The target was a DUF7907 domain-containing protein from Penicillium, possibly a single domain of it, with the sequence: MKLLASLALLAASTLATPVAPRAPTKEFKLKTTDSTISEFNNLYLYSYHTGAGLSDGVFSSNATAAPKFSLNGTTAYADLGTSFLWGVEVNGDTNYAAWEPVTINAGQGEAEFAIQDGNFVYSEEQGFAGWLVCPWYHNAPQLFALIKYYDPVIPSSCSKVTLKAVY

The starting design was an 80-residue minibinder with the sequence: QEEEEDEETRQQRIIARLLALVKQLRRQQAEAQRAALAGGTELTEAEQQEMYMKQYQKLMEQLGAEERPIFMEIVNPPPQ

Folding the sequences together gives this model.
């Protein structure tokens, strides 16, 4: 809010409580657990920029630099260090088989997420069968949602994971 | 407090407008790519990236002072 700092001098606002603290947002990082592939555990979800306002969900072991996520209702957001939040989405294109890539794009997503027993989960009409981590194009492990309706088959290079919310 | 709300509302309006502009630009880029493919003049990945970067730079020069940094955040967010 670069313009706000220069304008907080109105007499009525100077007598009131200073600008209210930023509303508390329960922010968390998302960490992999429960993978049968040891290299895919303890990784944090990151954004890999793929185009203007577009990114894919990828993983890195660096806990400190990992972006923070939040929920507003069922809508998940990432704070990527910009002046606006980035919406988490599952690309529900019917041309994809059992795995749908997770994106982190500017604006609001429509996918429905929740924290359930400390874990980040997804829901949709065709069913959620868990999170998948695969080696992929960005020279980093990438996140996919498994869609139950398609009875997903998991390649040996990939593993299901749990995404634990870390505060 | 009213100034805080007015500025926040204006900031959100600017962001929404820039996101719509970026979506329109991406649509135009996709149309140009389809036309190039149909005409047998498909660009390499590197040539396409250079063309997009020039388009972003040209658009940024037309934006106002408040819009420019937000536009840069959309097209080139901070590294993770």
């Amino acid at each position: 809010m670069k313009l706000l700092a220069s304008l907080a001098l109105l007499a009525a606002s100077t007598l009131a409580t200073p600008v209210a603290p930023r509303a508390p947002t329960k922010e968390f990082k998302l960490k992999t657990t429960d993978s049968t592939i040891s290299e895919f555990n303890n990784l944090y979800l990151y954004s890999y920029h793929t185009g203007a306002g577009l990114s894919d969900g990828v993983f890195s072991s660096n806990a400190t630099a990992a972006p923070k996520f939040s929920l507003n209702g069922t809508t998940a957001y990432a704070d990527l260090g910009t002046s606006f939040l980035w919406g988490v989405e599952v690309n529900g294109d019917t041309n994809y088989a059992a795995w749908e890539p997770v994106t982190i794009n500017a604006g609001q997503g429509e996918a429905e997420f929740a924290i359930q027993d400390g874990n980040f989960v997804y829901s949709e009409e065709q069913g959620f069968a868990g999170w998948l981590v695969c080696p992929w194009y960005h020279n980093a492990p990438q996140l996919f949602a498994l869609i139950k309706y398609y009875d997903p088959v998991i390649p040996s290079s990939c593993s299901k994971v749990t995404l634990k919310a870390v505060y | 407090q009213e100034e805080e709300e007015d500025e926040e509302t204006r900031q959100q309006r600017i962001i929404a407008r820039l996101l719509a502009l970026v979506k329109q630009l991406r649509r135009q880029q996709a149309e140009a790519q389809r036309a190039a493919l149909a005409g047998g003049t498909e660009l390499t990945e590197a040539e396409q990236q250079e063309m997009y970067m020039k388009q972003y730079q040209k658009l940024m020069e037309q934006l106002g002072a408040e819009e420019r940094p937000i536009f840069m955040e959309i097209v080139n967010p901070p590294p993770q």

The site combined target strands, carrying Y46, S47, H49, L54, W86 and A106, with loops that included A52, G53 and the stretch from L80 to F84. The binder's first helix laid I15 against F84, L19 against A106 and V22 against A52. Its third helix presented I70, E73, I74 and V75, followed by a tail that reached W86 and Y46. All structures and binding effects described here were model predictions, and experiments might show something different.

Each trial mutated the template, the best design up to that point, and was compared with it. Trial 1 made the mutation I15->M, and predicted affinity fell sharply. The isoleucine had rested against the ring of target F84, whereas the variant could not be placed reliably on the target. Methionine is also nonpolar, so the loss may have reflected its longer, more flexible shape. The starting design remained the template.

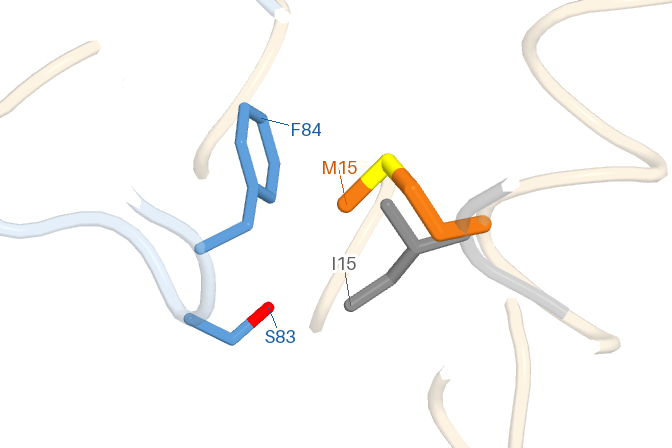
I15->M laid onto the template's pose near target S83 and F84, with the old side chain in gray, the new one in orange and target residues in blue. The close-ups each come from a single predicted structure, whose polar contacts are dashed; a bond that most other predictions lack is treated as absent in the text.

Trial 2 combined E3->S/E7->A, and the variant was predicted to bind far more weakly. Position 3, just before the first helix, had no lasting contact in either form, while alanine gave up the contact of E7 with target L7. The binder also shifted, losing the hydrogen bonds from its R26 to the backbone of A52 and from its V75 backbone to H49. The effects of the two mutations could not be separated, and neither was kept.

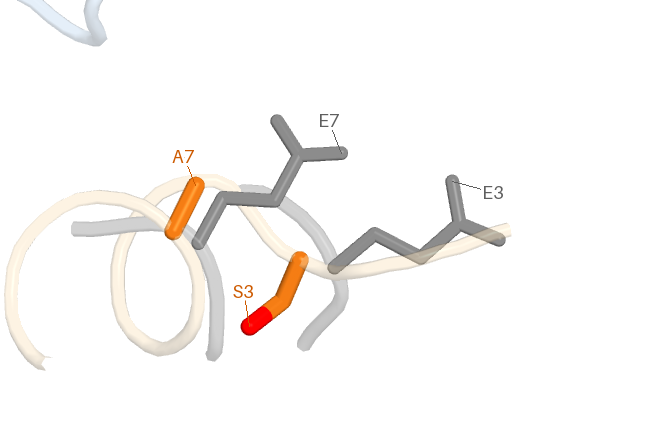
E3->S/E7->A, with the old binder laid onto the new pose and no target residue near enough to be drawn.

In trial 3, P77->M came out behind in the prediction. The tail proline had lain against target H49 and W86. Methionine touched both and reached L80 as well, but the binder adopted a different pose. Proline restricts the backbone, and that stiffness may have mattered more than an added nonpolar contact.

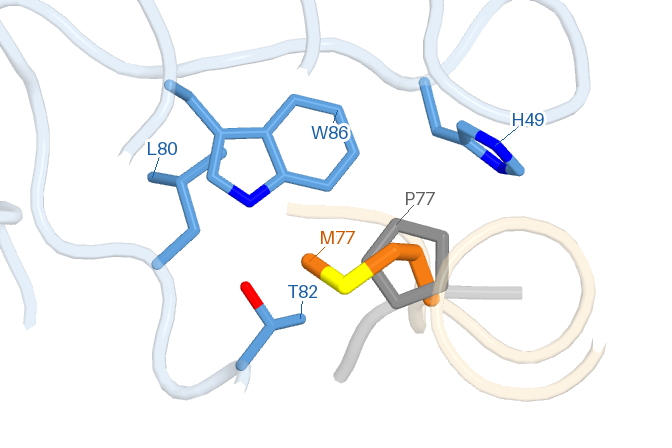
P77->M beside target H49, L80, T82 and W86.

With E3->S/L19->G in trial 4, predicted affinity dropped steeply, and no dependable pose emerged. Glycine removed the side chain that had met target A106, and it also tends to destabilize helices. That was a plausible cause, although E3->S had now appeared in two much weaker predictions and could not be cleared.

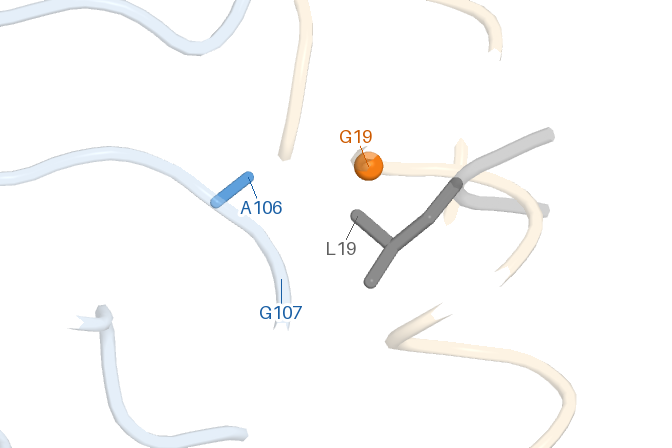
L19->G near target A106 and G107.

Trial 5 changed the binder's C-terminal residue, Q80->F, and the design came out far behind in the prediction. Glutamine had lain along target Y46 and S47, whereas the phenyl ring settled against P67 and L80. The binder moved, losing the same R26 and V75 hydrogen bonds as in trial 2. The ring may have found its nonpolar patch at the expense of the wider fit.

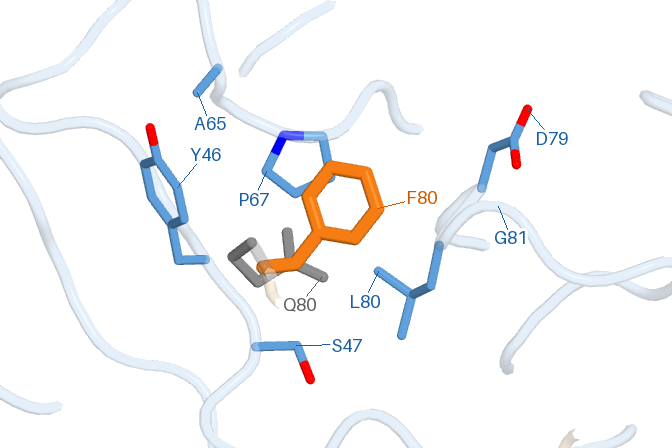
Q80->F among target Y46, S47, P67 and L80.

Trial 6 paired E7->P/P77->R, and predicted affinity fell. Arginine kept the contacts with target H49 and W86 and added hydrogen bonds to S47, while P7 lost touch with target L7. The pose shifted and binder R26 released the backbone of A52. Either putting a proline into the first helix or taking one out of the tail could have outweighed the new bonds.

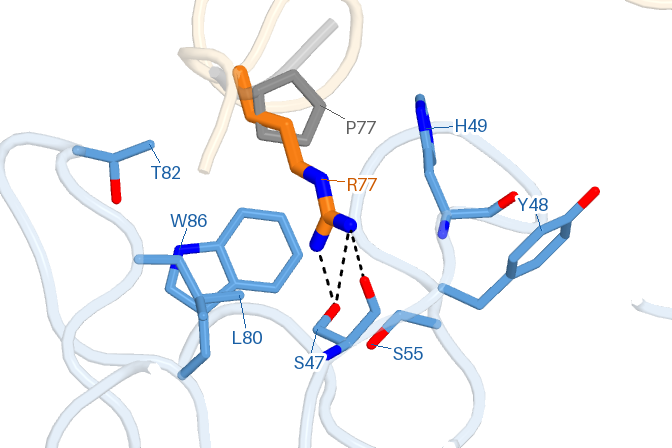
P77->R with target S47, H49 and W86 among its neighbors.

The mutation in trial 7 was V22->M, which was predicted to bind much more weakly. Valine had sat against target A52, and the methionine variant had no trustworthy placement. A short side chain facing an alanine suggested a close approach, with little room for anything longer.

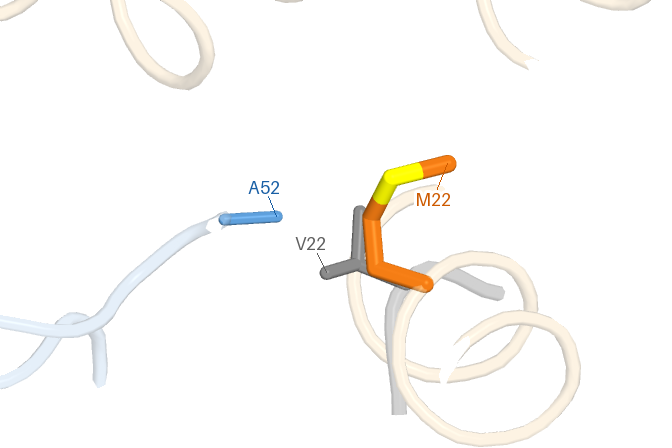
V22->M laid onto the template's pose beside target A52.

Trial 8 introduced I74->K/N76->D, and predicted affinity fell a long way, again without a credible pose. I74 had leaned on target F84 while its backbone hydrogen-bonded to that of G53, and N76 in the tail had only grazed H49. A charge placed against F84 seemed the likelier problem, but neither mutation was tested alone.

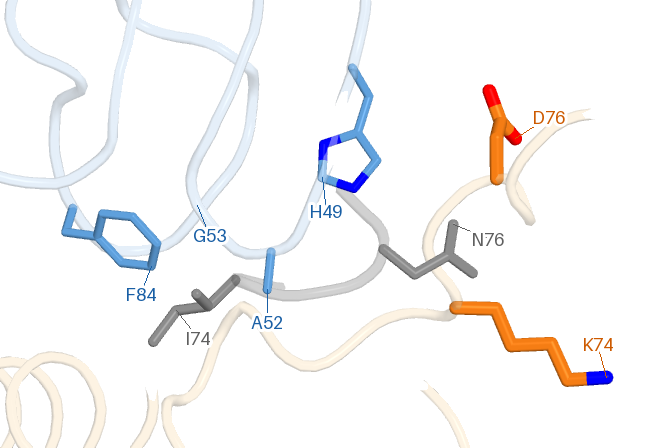
I74->K/N76->D laid onto the template's pose near target H49, A52, G53 and F84.

In trial 9, I74->L/V75->M raised predicted affinity. Leucine kept the G53 backbone bond and the F84 contact, and also fitted against A52 and G53. M75 retained the backbone bond to H49 but lacked valine's contact with A52. The binder shifted so that its Q11 hydrogen-bonded to S83 and met F84, and its I15 reached A106, while L19 left A106 and R26 lost its bond to A52. A similar shift had accompanied the loss in trial 6, so better filling around A52 and G53 was perhaps the difference, though the credit belonged to the pair. This variant became the template.

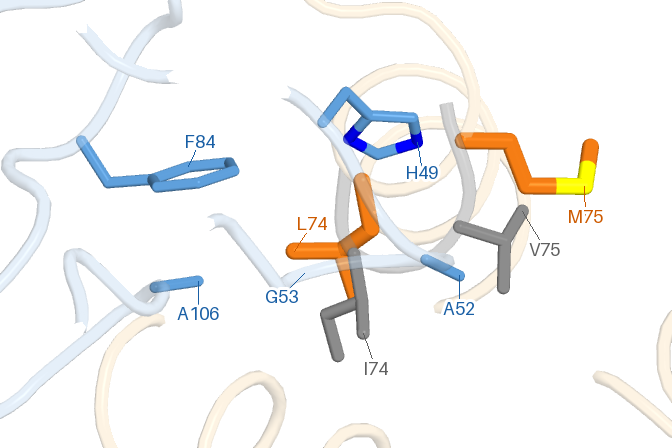
I74->L/V75->M with target H49, A52, G53, F84 and A106.

Trial 10 applied V22->M to the new template, and it came out far behind in the prediction. Methionine touched target A52 and L54, as valine now did. Binder K23 and R27 gained salt bridges to target E89 and D93, but in the tail P77 left W86 and P78 left G81. The longer side chain may have tilted the binder, and it was now disfavored in two backgrounds.

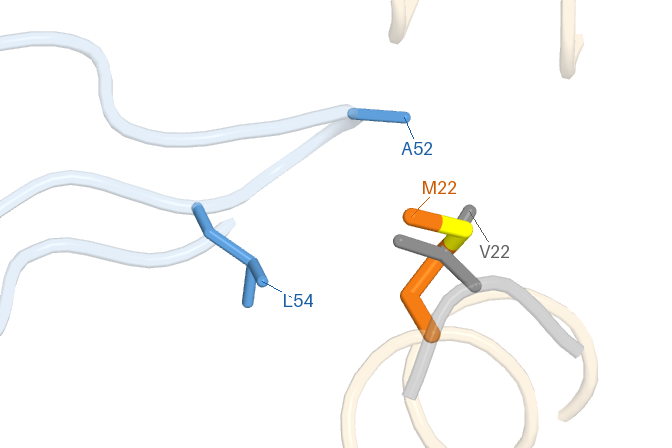
V22->M against target A52 and L54.

Trial 11 made I70->E in the third helix, and the variant was predicted to bind more weakly. Isoleucine had only brushed target F84, and glutamate made no lasting contact. The salt bridges of trial 10 reappeared, but binder E73 lost its contact with T82 and its hydrogen bonds to S83. A second acidic residue one turn from E73 may have disturbed that anchor.

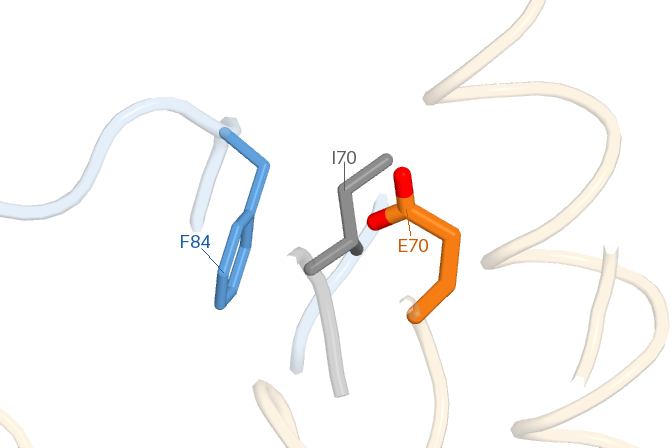
I70->E near target F84.

For L74->M in trial 12, predicted affinity rose. Methionine preserved the contacts with target A52, G53 and F84, along with the backbone bond, and extended to A106. Its unbranched chain apparently reached farther across this nonpolar surface than leucine could. The variant replaced the template.

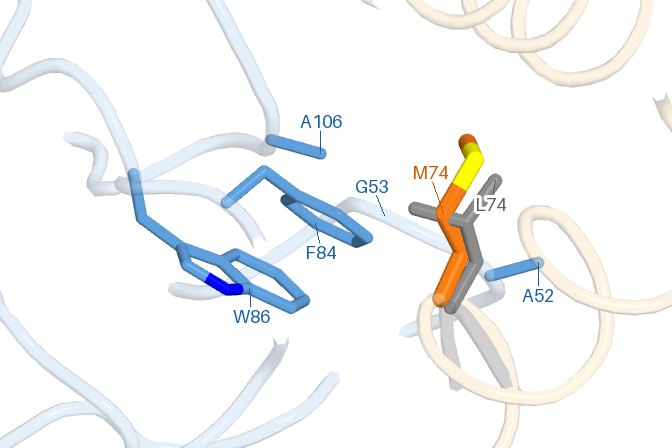
L74->M among target A52, G53, F84, W86 and A106.

Trial 13 combined Q11->R/L19->V and left predicted affinity essentially unchanged. Arginine still hydrogen-bonded to target S83, now to its backbone too, but gave up the F84 contact. Valine touched A106 in place of G53 and L54. Both mutations may have been tolerated, or their effects may have cancelled, and the template was retained.

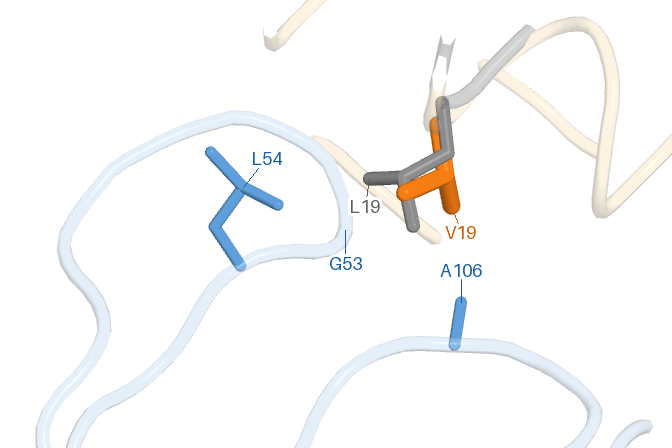
L19->V near target G53, L54 and A106, with the old binder laid onto the new pose.

In trial 14, Y52->Q in the binder's second helix came out ahead in the prediction. Tyrosine had made no persistent contact, and glutamine only skimmed target T50 and G51. Such light contact did not explain the gain, although a smaller polar residue might have sat more easily at the rim. The mutation was carried forward.

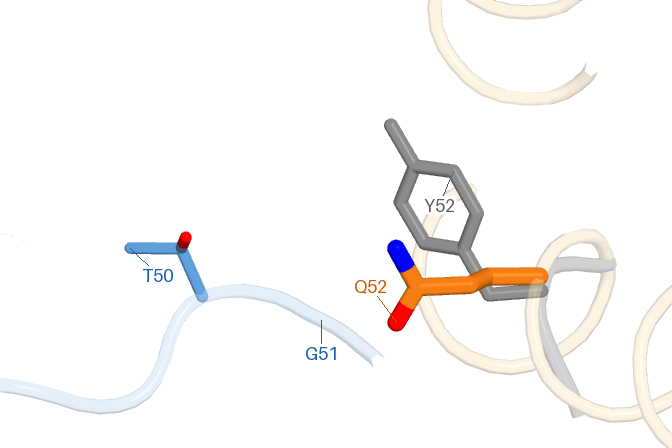
Y52->Q beside target T50 and G51.

Trial 15 tested E73->H, and predicted affinity declined. Histidine reproduced the glutamate's contacts with target T82, S83 and F84, including the hydrogen bonds to S83. Binder Q11, however, lost its hold on S83 and F84. The ring may have crowded out a neighbor that shared the same loop, and glutamate stayed.

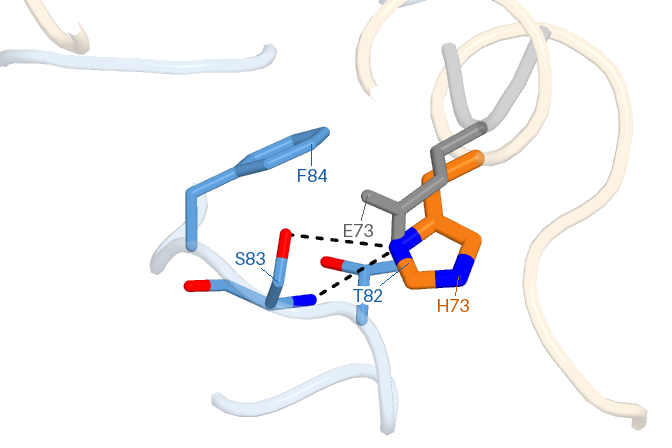
E73->H against target T82, S83 and F84.

Q33->K, in trial 16, was predicted to bind about as tightly as the template. Neither side chain engaged the target from this position far along the first helix, which was consistent with the indifference to added charge. The mutation was not adopted.

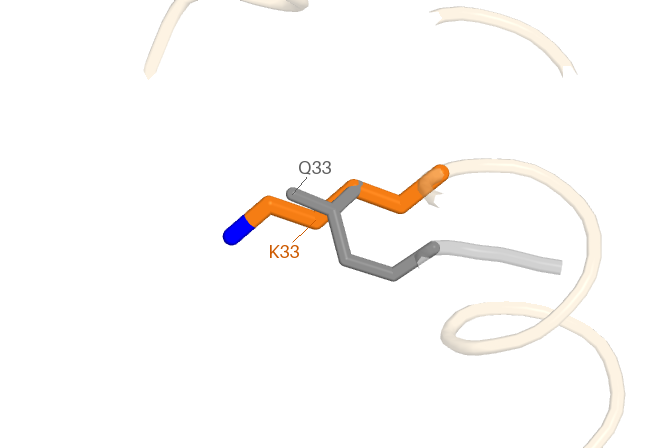
Q33->K, with no target residue close enough to appear.

Trial 17 joined L19->Q/E73->K, and predicted affinity fell heavily. Glutamine exchanged leucine's nonpolar contacts with target G53 and L54 for a hydrogen bond to the backbone of A106. Lysine still touched T82 and F84 but made no hydrogen bonds to S83. Each mutation removed an existing interaction, so either could have caused the loss.

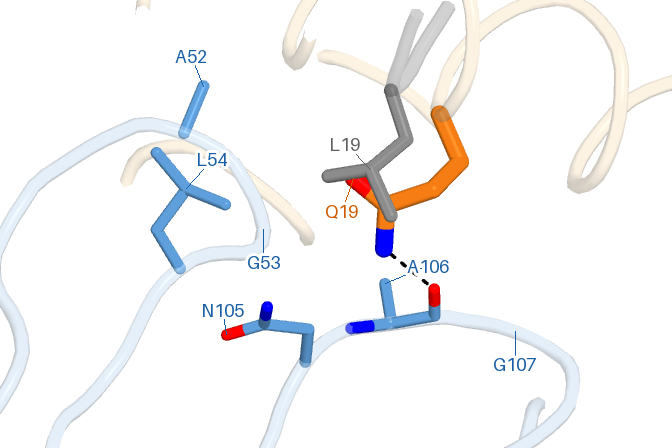
L19->Q among target G53, L54, N105 and A106.

In trial 18, L19->I came out level in the prediction. Isoleucine kept the contact with target G53 and traded L54 for A106, while binder M74 lost its own contact with A106. The nonpolar contacts seemed to have been redistributed without net benefit, and leucine was kept.

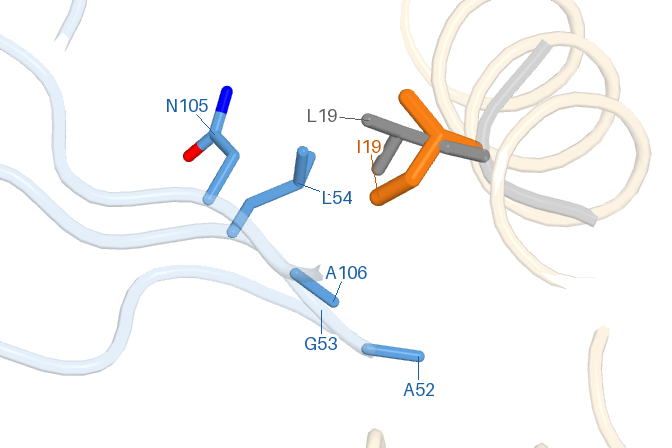
L19->I near target A52, G53, L54, N105 and A106.

The best design overall came from trial 14 and carried Y52->Q/I74->M/V75->M relative to the start. It was predicted to bind far more tightly than the starting design, with a confidently modelled interface, and its sequence was: QEEEEDEETRQQRIIARLLALVKQLRRQQAEAQRAALAGGTELTEAEQQEMQMKQYQKLMEQLGAEERPIFMEMMNPPPQ

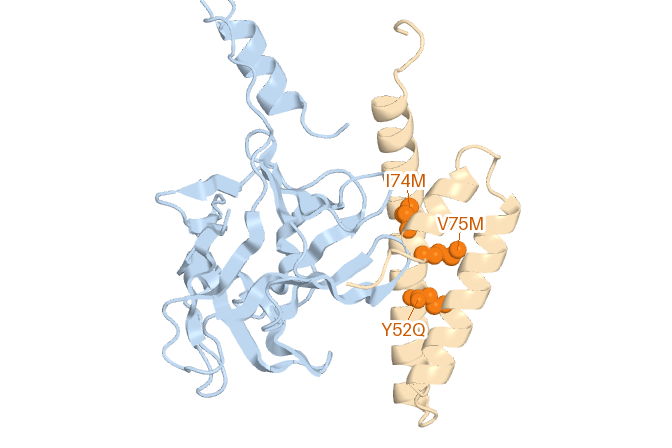
The final complex, with the target in pale blue, the binder in pale orange and the side chains that differ from the start as orange spheres.

The predictions favored a binder that covered target A52, G53, L54, F84 and A106 with well-fitted nonpolar side chains. Binder position 74 lay at the center, bonding to G53 through its backbone and doing best as methionine. That preference was local, since isoleucine at 15 and valine at 22 were strongly favored over methionine. Position 19 accepted leucine or isoleucine, and probably valine. The polar anchors were E73 and Q11 on target S83, and the backbone of residue 75 on H49. In the tail, the predictions preferred proline at 77 against H49 and W86, and glutamine over phenylalanine at 80, while at the rim glutamine did better than tyrosine at binder position 52.

The predictions also argued against an acidic residue at 70 and histidine at 73. They were less conclusive against lysine at 73 or 74, glycine or glutamine at 19, and changes at 3 and 7, all of which were tried only in pairs. New salt bridges and hydrogen bonds brought no predicted gain where they came at the cost of the nonpolar fit, the S83 anchor or the tail's position.